# Reading a binder interface, one mutation at a time

The target is a secreted protein from Streptomycetaceae, and the sequence shown may be one domain of it. The binder, a 66-residue minibinder, covers a mostly greasy surface built from helix, strand and loop. Every structure and every effect below is computed, by comparing how a structure prediction model rates each interface; nothing is measured, and whether any design really binds is unknown.

Target sequence: MAAVIVGLGVWWLLKSLADSWAPPDDHVAASDRRVCPQTSMNNDPLADATSHFELVLPRGATGVVFTATVGGLQGDSDLSLRFTTTAAGLASFLTASRISPPTPTTRVTDGDWTIFPSSSKPTGPCGLTPPVGPHMVYSQDQPDGPMGSSPRSVAVDMTDPAHPVVWVDALDI

Starting binder sequence: DYELIFYDDFFDEDNGLDYYIYLYESYVYDEDGNERLVTYLDIEAYYYDDDGNEELYYSWIGYYYN

In silico complex, binder last:
Amino acid sequence: MAAVIVGLGVWWLLKSLADSWAPPDDHVAASDRRVCPQTSMNNDPLADATSHFELVLPRGATGVVFTATVGGLQGDSDLSLRFTTTAAGLASFLTASRISPPTPTTRVTDGDWTIFPSSSKPTGPCGLTPPVGPHMVYSQDQPDGPMGSSPRSVAVDMTDPAHPVVWVDALDI
Amino acid sequence: DYELIFYDDFFDEDNGLDYYIYLYESYVYDEDGNERLVTYLDIEAYYYDDDGNEELYYSWIGYYYN
């Protein structure tokens, strides 16, 4: 009787310690390592990266894929993120994150349009590349961050305006 | 001229914001005379002050040139 109770107690204690030492579950939102395989380093949690870059994801975002480093070896941070949302979610994301439009830098003939430089476009997470096409719209800002300027580049795929796909690159170096 | 190709509006009760979403298209000619599509996405958010006046909270415009 006593030996069995002590054995069960020891078993529960060891199991609890092992559970507390297990690597944390991958807590990335709707993505996992199979979609964005690690090539060198572990991803930091998405919530830490979005908090660092002052990004507020809309509720109900789907198809979330990302890579993130927060406070790297030199204190640098980066995020590359894609998600699908609704028109309302897109508006909420841009508003809550306070994304500012860039000043146009190039004039198009017979218009008030500008070419958005390719260096300002998101490159995409996990080897995914943002599409090119007539309904890709771009924006960039450079809010102040802990390391100085922290550029955030946004591309919105409006091919289906009811379910836009949003691509974000953010860098703090 | 600009053609409106998508419009939506949405009230966010949690934040008290009215969102307006406009997607425009226009066709322009480049330096070679080729017709090109240009797209605007305009997003505006409004709140109401204590007197009931609508005030601009946020405005965002995204561009595409093909």

On the target, the helical part of this surface offers small side chains, A87, A88, A91 and T95, with the larger L90 and L94 among them. Beside it lie the loop from R98 to P102 and the strand residues M136 to S139. Loop residues P134, H135, M158 and P161 add more greasy surface and a few polar groups. The binder meets all this with four strands and a C-terminal tail. Each variant below is compared with the current lead, the best design so far.

## Strand 4 and the ground near W113

What happens when two strand 4 tyrosines become isoleucine, Y58I with Y63I? Predicted affinity stays about the same, and the starting design remains the current lead. Y58 hydrogen-bonds to the backbone of the target's L94 and I99 and packs against L94, T95, R98 and I99; I58 keeps only T95. Y63 packs on W113 and pairs backbone to backbone with Y138, and I63 has only slight contact with V108 and T114. The pose shifts, and the binder's W60 gains contacts with I99 and P101, which may offset part of the loss.

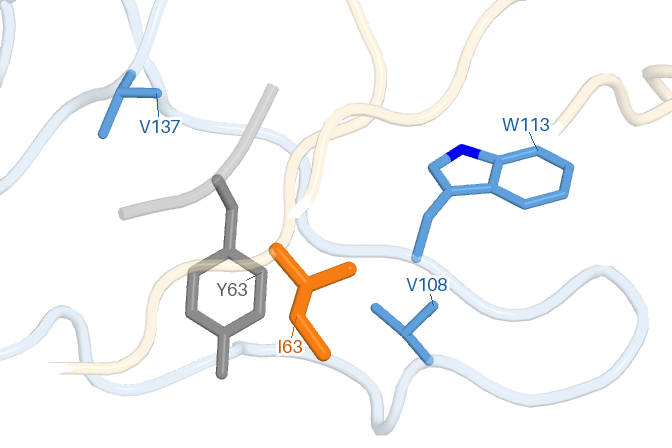
Close-up of Y63I, with the old side chain in gray, the new one in orange and target residues V108, W113 and V137 in blue. Here and below, any dashes link polar atoms that lie close in one sampled model; the text follows the consensus of the predictions, so the two can differ.

Can strands 2 and 3 take Y29E, L37Y and V38I together? The trio is computed to be neutral, so it is not carried forward. Y29 only grazes the target's D110, and E29 has no steady contact. At position 37 the leucine and the tyrosine both pack on P134, a greasy partner that plausibly accepts either. I38 reaches W113, which V38 does not.

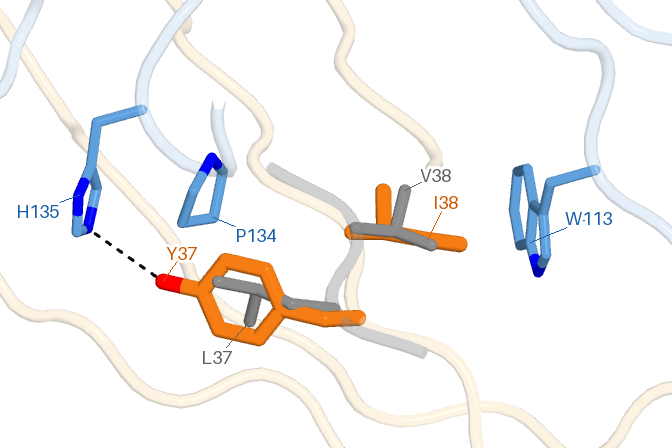
Close-up of L37Y and V38I, with target residues W113, P134 and H135.

## The patch around A87 and A91

Does I43L, paired with Y57F, suit the helix? The modelled interface deteriorates, and the current lead stands. I43, on strand 3, packs on L90 and A91, while L43 keeps only A91. Position 57 packs on T95 with or without its hydroxyl. Nearby, F6 loses A87 and I21 loses A91. The differently branched leucine may fill this spot less well, but the two mutations are not separated here.

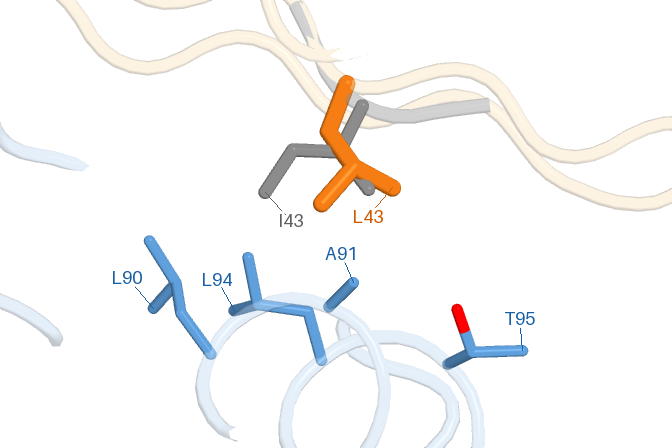
Close-up of I43L, with target residues L90, A91, L94 and T95.

How much depends on the ring at position 6, if F6L is the only mutation? A great deal: predicted affinity decreases sharply, and the variant is dropped. F6 sits on strand 1 and packs on A87 and P161. With L6 the model no longer places the binder with confidence, so its new contacts cannot be read. A likely reason is that leucine lacks the flat aromatic surface that phenylalanine lays against these small residues.

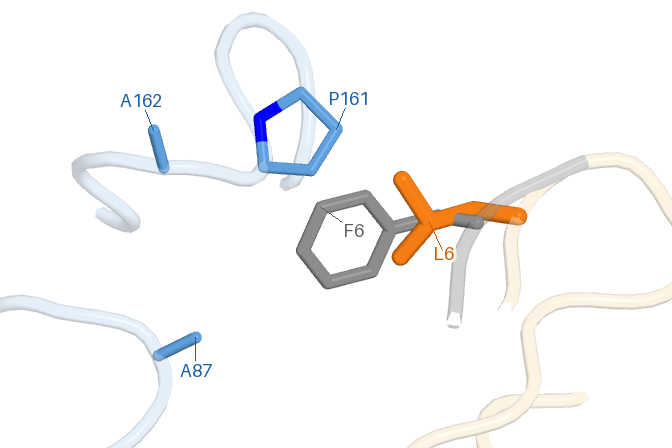
Close-up of F6L, with target residues A87, P161 and A162.

What if position 6 keeps a ring but gains a hydroxyl, as in F6Y, while strand 3 takes Y40S? This pair is computed to be neutral, and the current lead is unchanged. Y6 packs on A87 and P161 just as F6 does, which fits the idea that the aromatic ring matters here. Y40 packs on W113, and S40 is too small to keep that contact, at no visible cost within this pair.

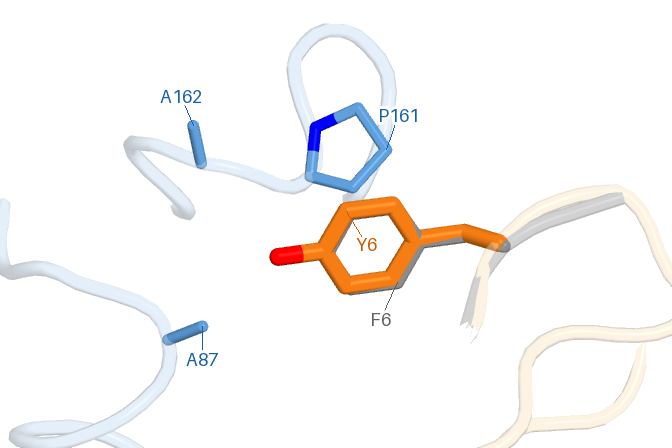
Close-up of F6Y, the old binder laid onto the new pose, with target residues A87, P161 and A162.

## The tail and the central strands

Does the tail need its large Y64, or will Y64T do? Predicted affinity increases, and T64 is carried forward. Y64 spreads over G133, P134, M136, V137 and Y138. The smaller T64 packs on P134, M136 and V137 only, but its side chain hydrogen-bonds to the backbone of M136. Since this is a single mutation, the gain belongs to it; a compact side chain that can also hydrogen-bond probably suits this strand edge better than a broad ring.

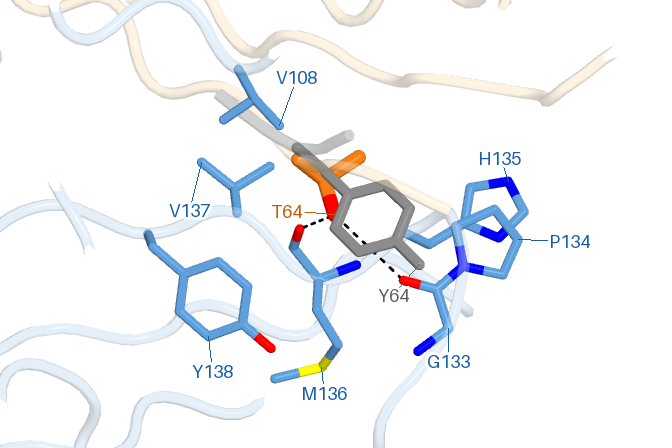
Close-up of Y64T, with target residues V108, G133, P134, H135, M136, V137 and Y138.

Can three aromatic residues around L94 be replaced at once, by Y19Q, Y58Q and W60L? The combination is computed to be unfavorable, and the current lead keeps its rings. Q19 holds A91 and gains a hydrogen bond to T95, but loses the packing on S92 and T95. Q58 gives up the hydrogen bonds to the backbone of L94 and I99 and is left with faint contacts. L60 keeps L94 and P101 but loses I99, V137 and S139. Less aromatic surface is a reasonable explanation, though no single mutation can be blamed.

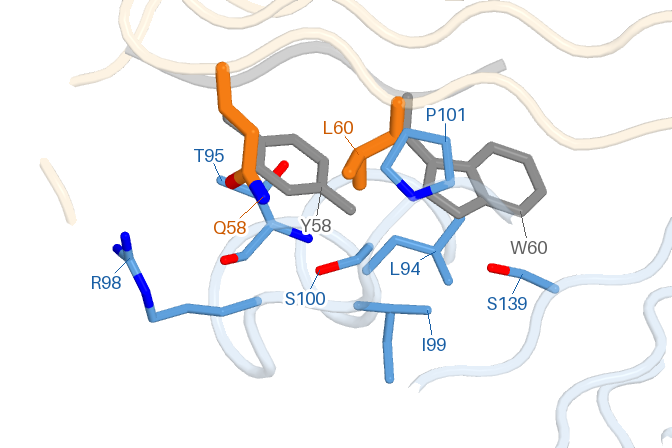
Close-up of W60L and Y58Q, with target residues L94, T95, R98, I99, S100, P101 and S139.

What do I21V and L23Y do together on strand 2? The modelled interface improves, and both mutations join the current lead. V21 keeps A87 but loses A91. Y23 still packs on M158 and P161, as L23 does, and adds a hydrogen bond to H135, while the binder's E25 loses its own bond to that histidine. A side chain that is both greasy and polar seems apt beside M158 and H135, but the pair shares the credit.

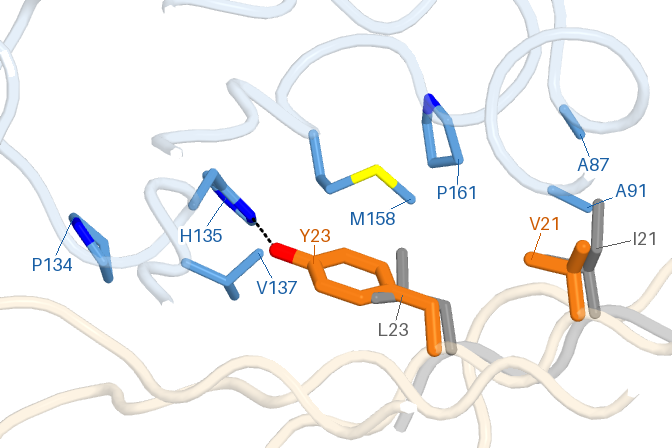
Close-up of L23Y and I21V, with target residues A87, A91, P134, H135, V137, M158 and P161.

## From the R98 loop to the helix

Will strand 4 accept Y58R, W60F and Y63I in one step? Predicted affinity is essentially unchanged, so the current lead stays. R58 keeps T95 and R98 and hydrogen-bonds to the backbone of R98, but it loses L94 and I99 and brings a positive charge close to that arginine. F60 trades I99 and the hydrogen bond to S139 for packing that runs over S100, P101, P102 and V137. I63 has no steady contact. The pose also shifts, so gains and losses may be cancelling.

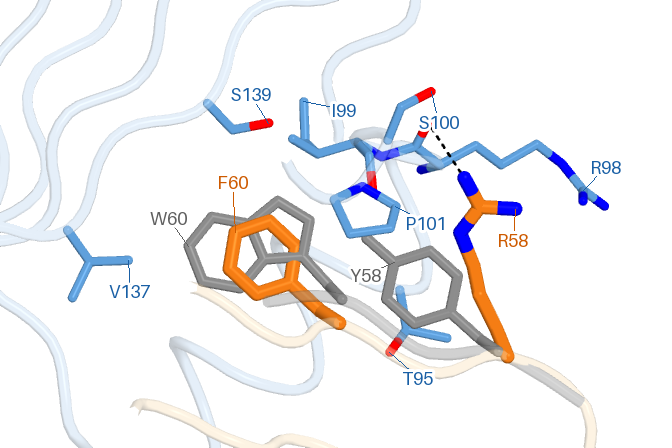
Close-up of W60F and Y58R, with target residues T95, R98, I99, S100, P101, V137 and S139.

Is the greasy L37 needed, or is L37T enough? The variant is computed to be neutral and is not adopted. L37 packs on P134, and T37 touches nothing steadily. T39 also loses its hydrogen bond to the backbone of P134, yet the pose shifts, L41 reaches V156, and W60 reaches P101 and P102. These new contacts may make up for the missing ones.

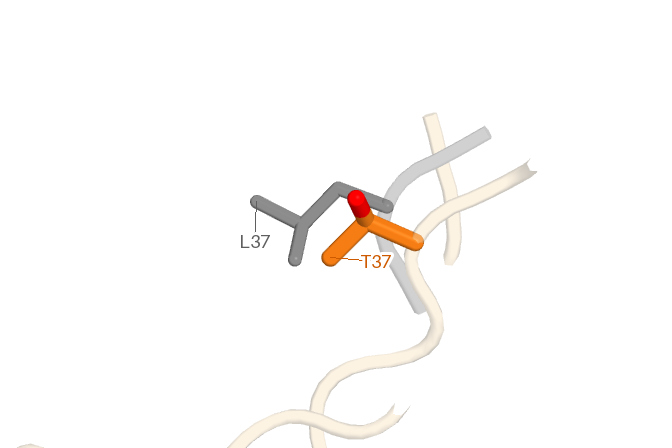
Close-up of L37T, the old binder laid onto the new pose, with no target residue close enough to be drawn.

What is left at position 19 after Y19V? Too little, it seems: predicted affinity decreases, and Y19 is retained. The tyrosine, on strand 2, packs on A91, S92 and T95, whereas V19 just brushes A91. Y58 also loses R98 and I99. Here the mutation stands alone, and the likely reason is size, since valine is too short to cover this stretch of helix.

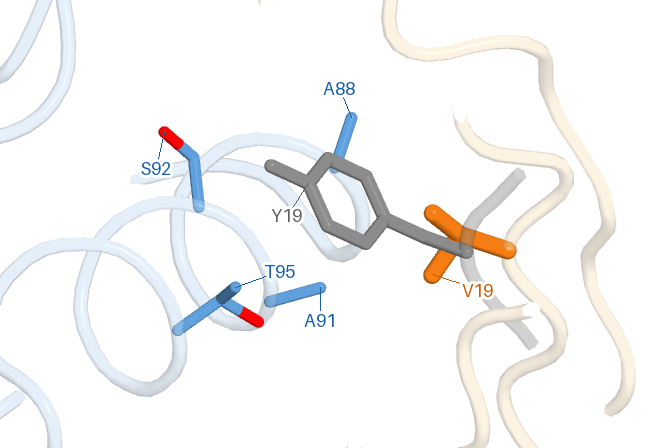
Close-up of Y19V, with target residues A88, A91, S92 and T95.

How does the current lead respond to F10A, N15L and W60F? The modelled interface improves, and all three mutations are carried forward. A10, on strand 1, gives up nearly all of F10's packing on A87 and A88, though D8 now packs on A87. L15, in a loop, makes slight contact with A96 where N15 has none. F60 again exchanges I99 and the S139 hydrogen bond for S100, P101, P102 and V137. A ring lying over prolines is a sensible fit, but the gain cannot be assigned to any one of the three.

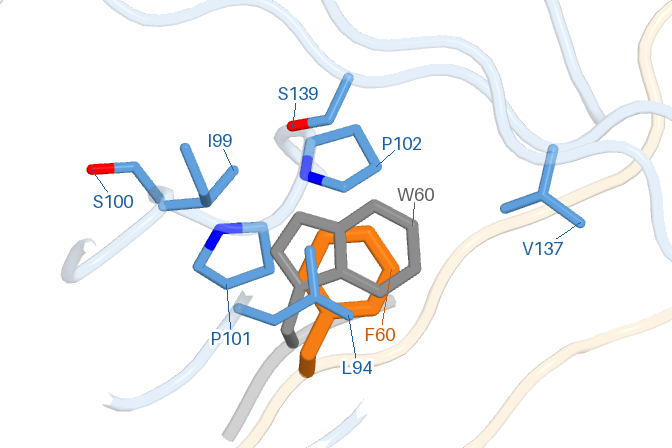
Close-up of W60F, with target residues L94, I99, S100, P101, P102, V137 and S139.

## Strand 4 again, the helix and the rim

Could a flexible chain replace the new ring, with F60M alongside N66Y in the tail? This pair is computed to be unfavorable, and F60 stays in the current lead. M60 keeps L94, P101 and S139 but loses S100, P102 and V137. Y66 gains packing on G133 and P134, which does not rescue the variant. Losing the flat ring over the prolines may be the cause, although N66Y is not ruled out.

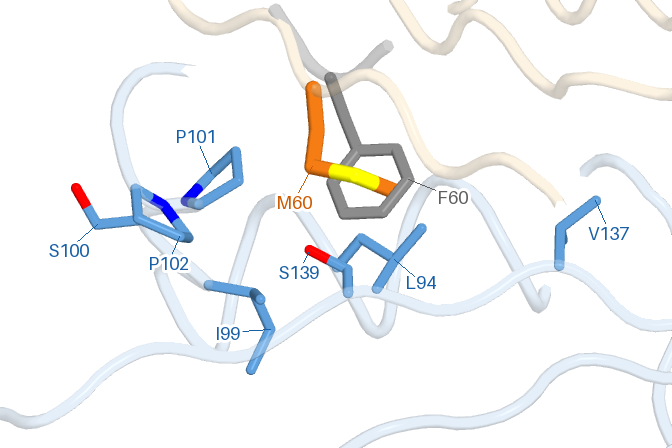
Close-up of F60M, with target residues L94, I99, S100, P101, P102, V137 and S139.

Does I43Y, which offers the helix a hydroxyl, help? No: predicted affinity falls steeply, and I43 is kept. Y43 gains hydrogen bonds to T95 and the backbone of A91 and packs on L94, losing only L90. The contacts alone do not explain so large a drop. One possibility is that the bulkier, more polar side chain is poorly accommodated where a compact greasy one sits.

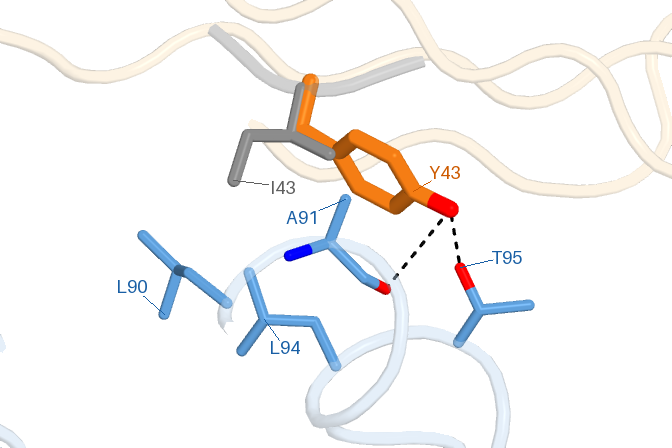
Close-up of I43Y, with target residues L90, A91, L94 and T95.

What comes of Y23L, F60Y and Y65D together? Predicted affinity barely moves, and the current lead is untouched. L23 loses the hydrogen bond to H135, but E25 picks one up. Y60 regains a hydrogen bond to S139 while losing S100, P102 and V137. D65 gives up T114 and forms a salt bridge with K121, a natural match of opposite charges. The gains and losses plausibly balance.

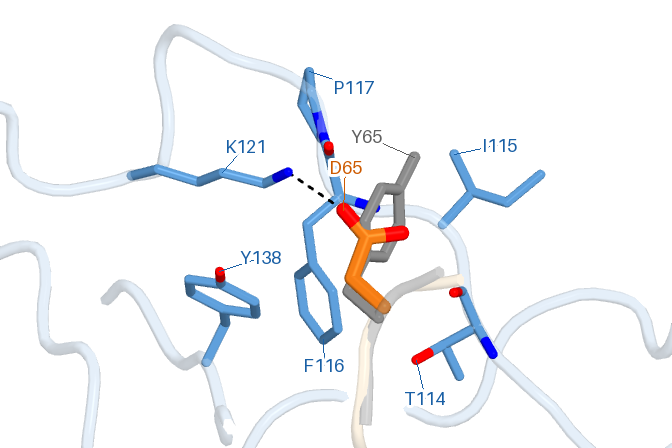
Close-up of Y65D, with target residues T114, I115, F116, P117, K121 and Y138.

Does D30Y matter on strand 2? It is computed to be neutral, and D30 remains. Neither side chain has steady contact with the target, which is probably why so drastic a change of chemistry has so little effect.

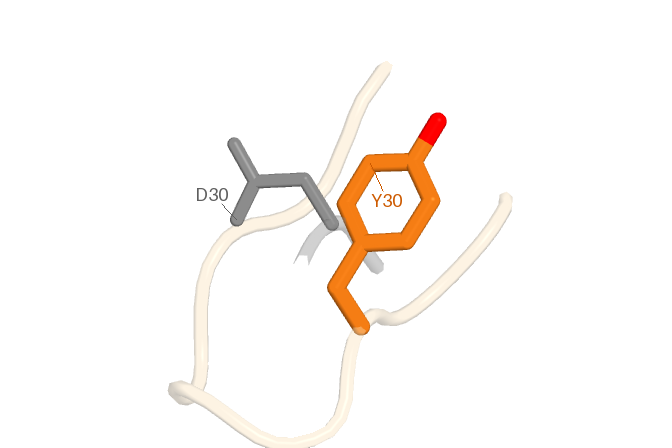
Close-up of D30Y, with no target residue close enough to be drawn.

And E31R with Y58L? The modelled interface deteriorates, so neither mutation is kept. E31 lies close to D110, a like charge, and R31 removes that clash without gaining a steady contact. L58 still packs on L94 and T95 and adds P101, but loses R98, I99 and both hydrogen bonds to the target's backbone. Those polar losses may outweigh the charge relief, though the pair is not separated.

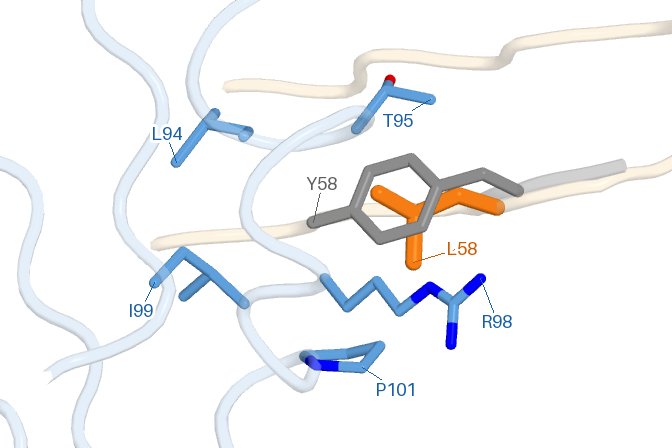
Close-up of Y58L, with target residues L94, T95, R98, I99 and P101.

The last current lead, carrying F10A, N15L, I21V, L23Y, W60F and Y64T, is therefore the overall best, with a predicted affinity far above that of the starting design.

Final binder sequence: DYELIFYDDAFDEDLGLDYYVYYYESYVYDEDGNERLVTYLDIEAYYYDDDGNEELYYSFIGYTYN

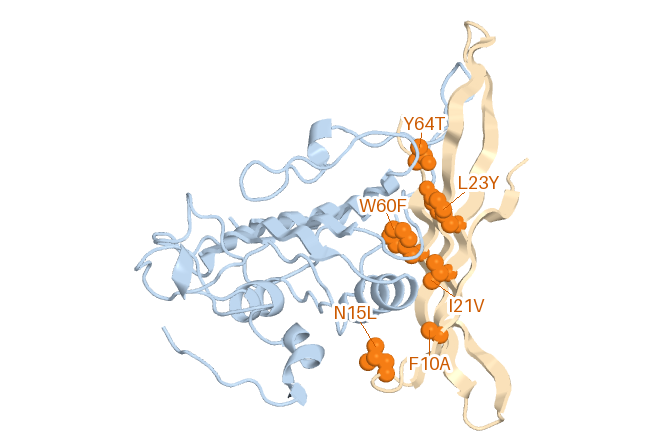
The whole final complex, target in pale blue and binder in pale orange, with the side chains that differ from the start as orange spheres.

## What this target wants from a binder

The predictions favor an aromatic ring at position 6, against A87 and P161: leucine alone is very costly there, while tyrosine is tolerated alongside Y40S. Position 43, facing L90 and A91, favors isoleucine. Tyrosine is strongly unfavorable, and leucine does poorly in a pair.

Position 19 favors a tyrosine long enough to span A91 to T95. At position 58, tyrosine both packs and hydrogen-bonds near L94 and I99; glutamine and leucine appear only in weaker combinations, and arginine in a neutral one. Position 60, beside P101, seems to want a ring, since methionine and leucine occur only in losing combinations. Position 64 favors a small threonine over tyrosine. V21 and Y23 work as a pair, but their separate shares are unknown.

Position 37 is forgiving, and so is position 30, which lies away from the target. The things to avoid are shrinking the key rings, putting a polar ring at position 43, and trusting a new hydrogen bond to pay for a poor fit.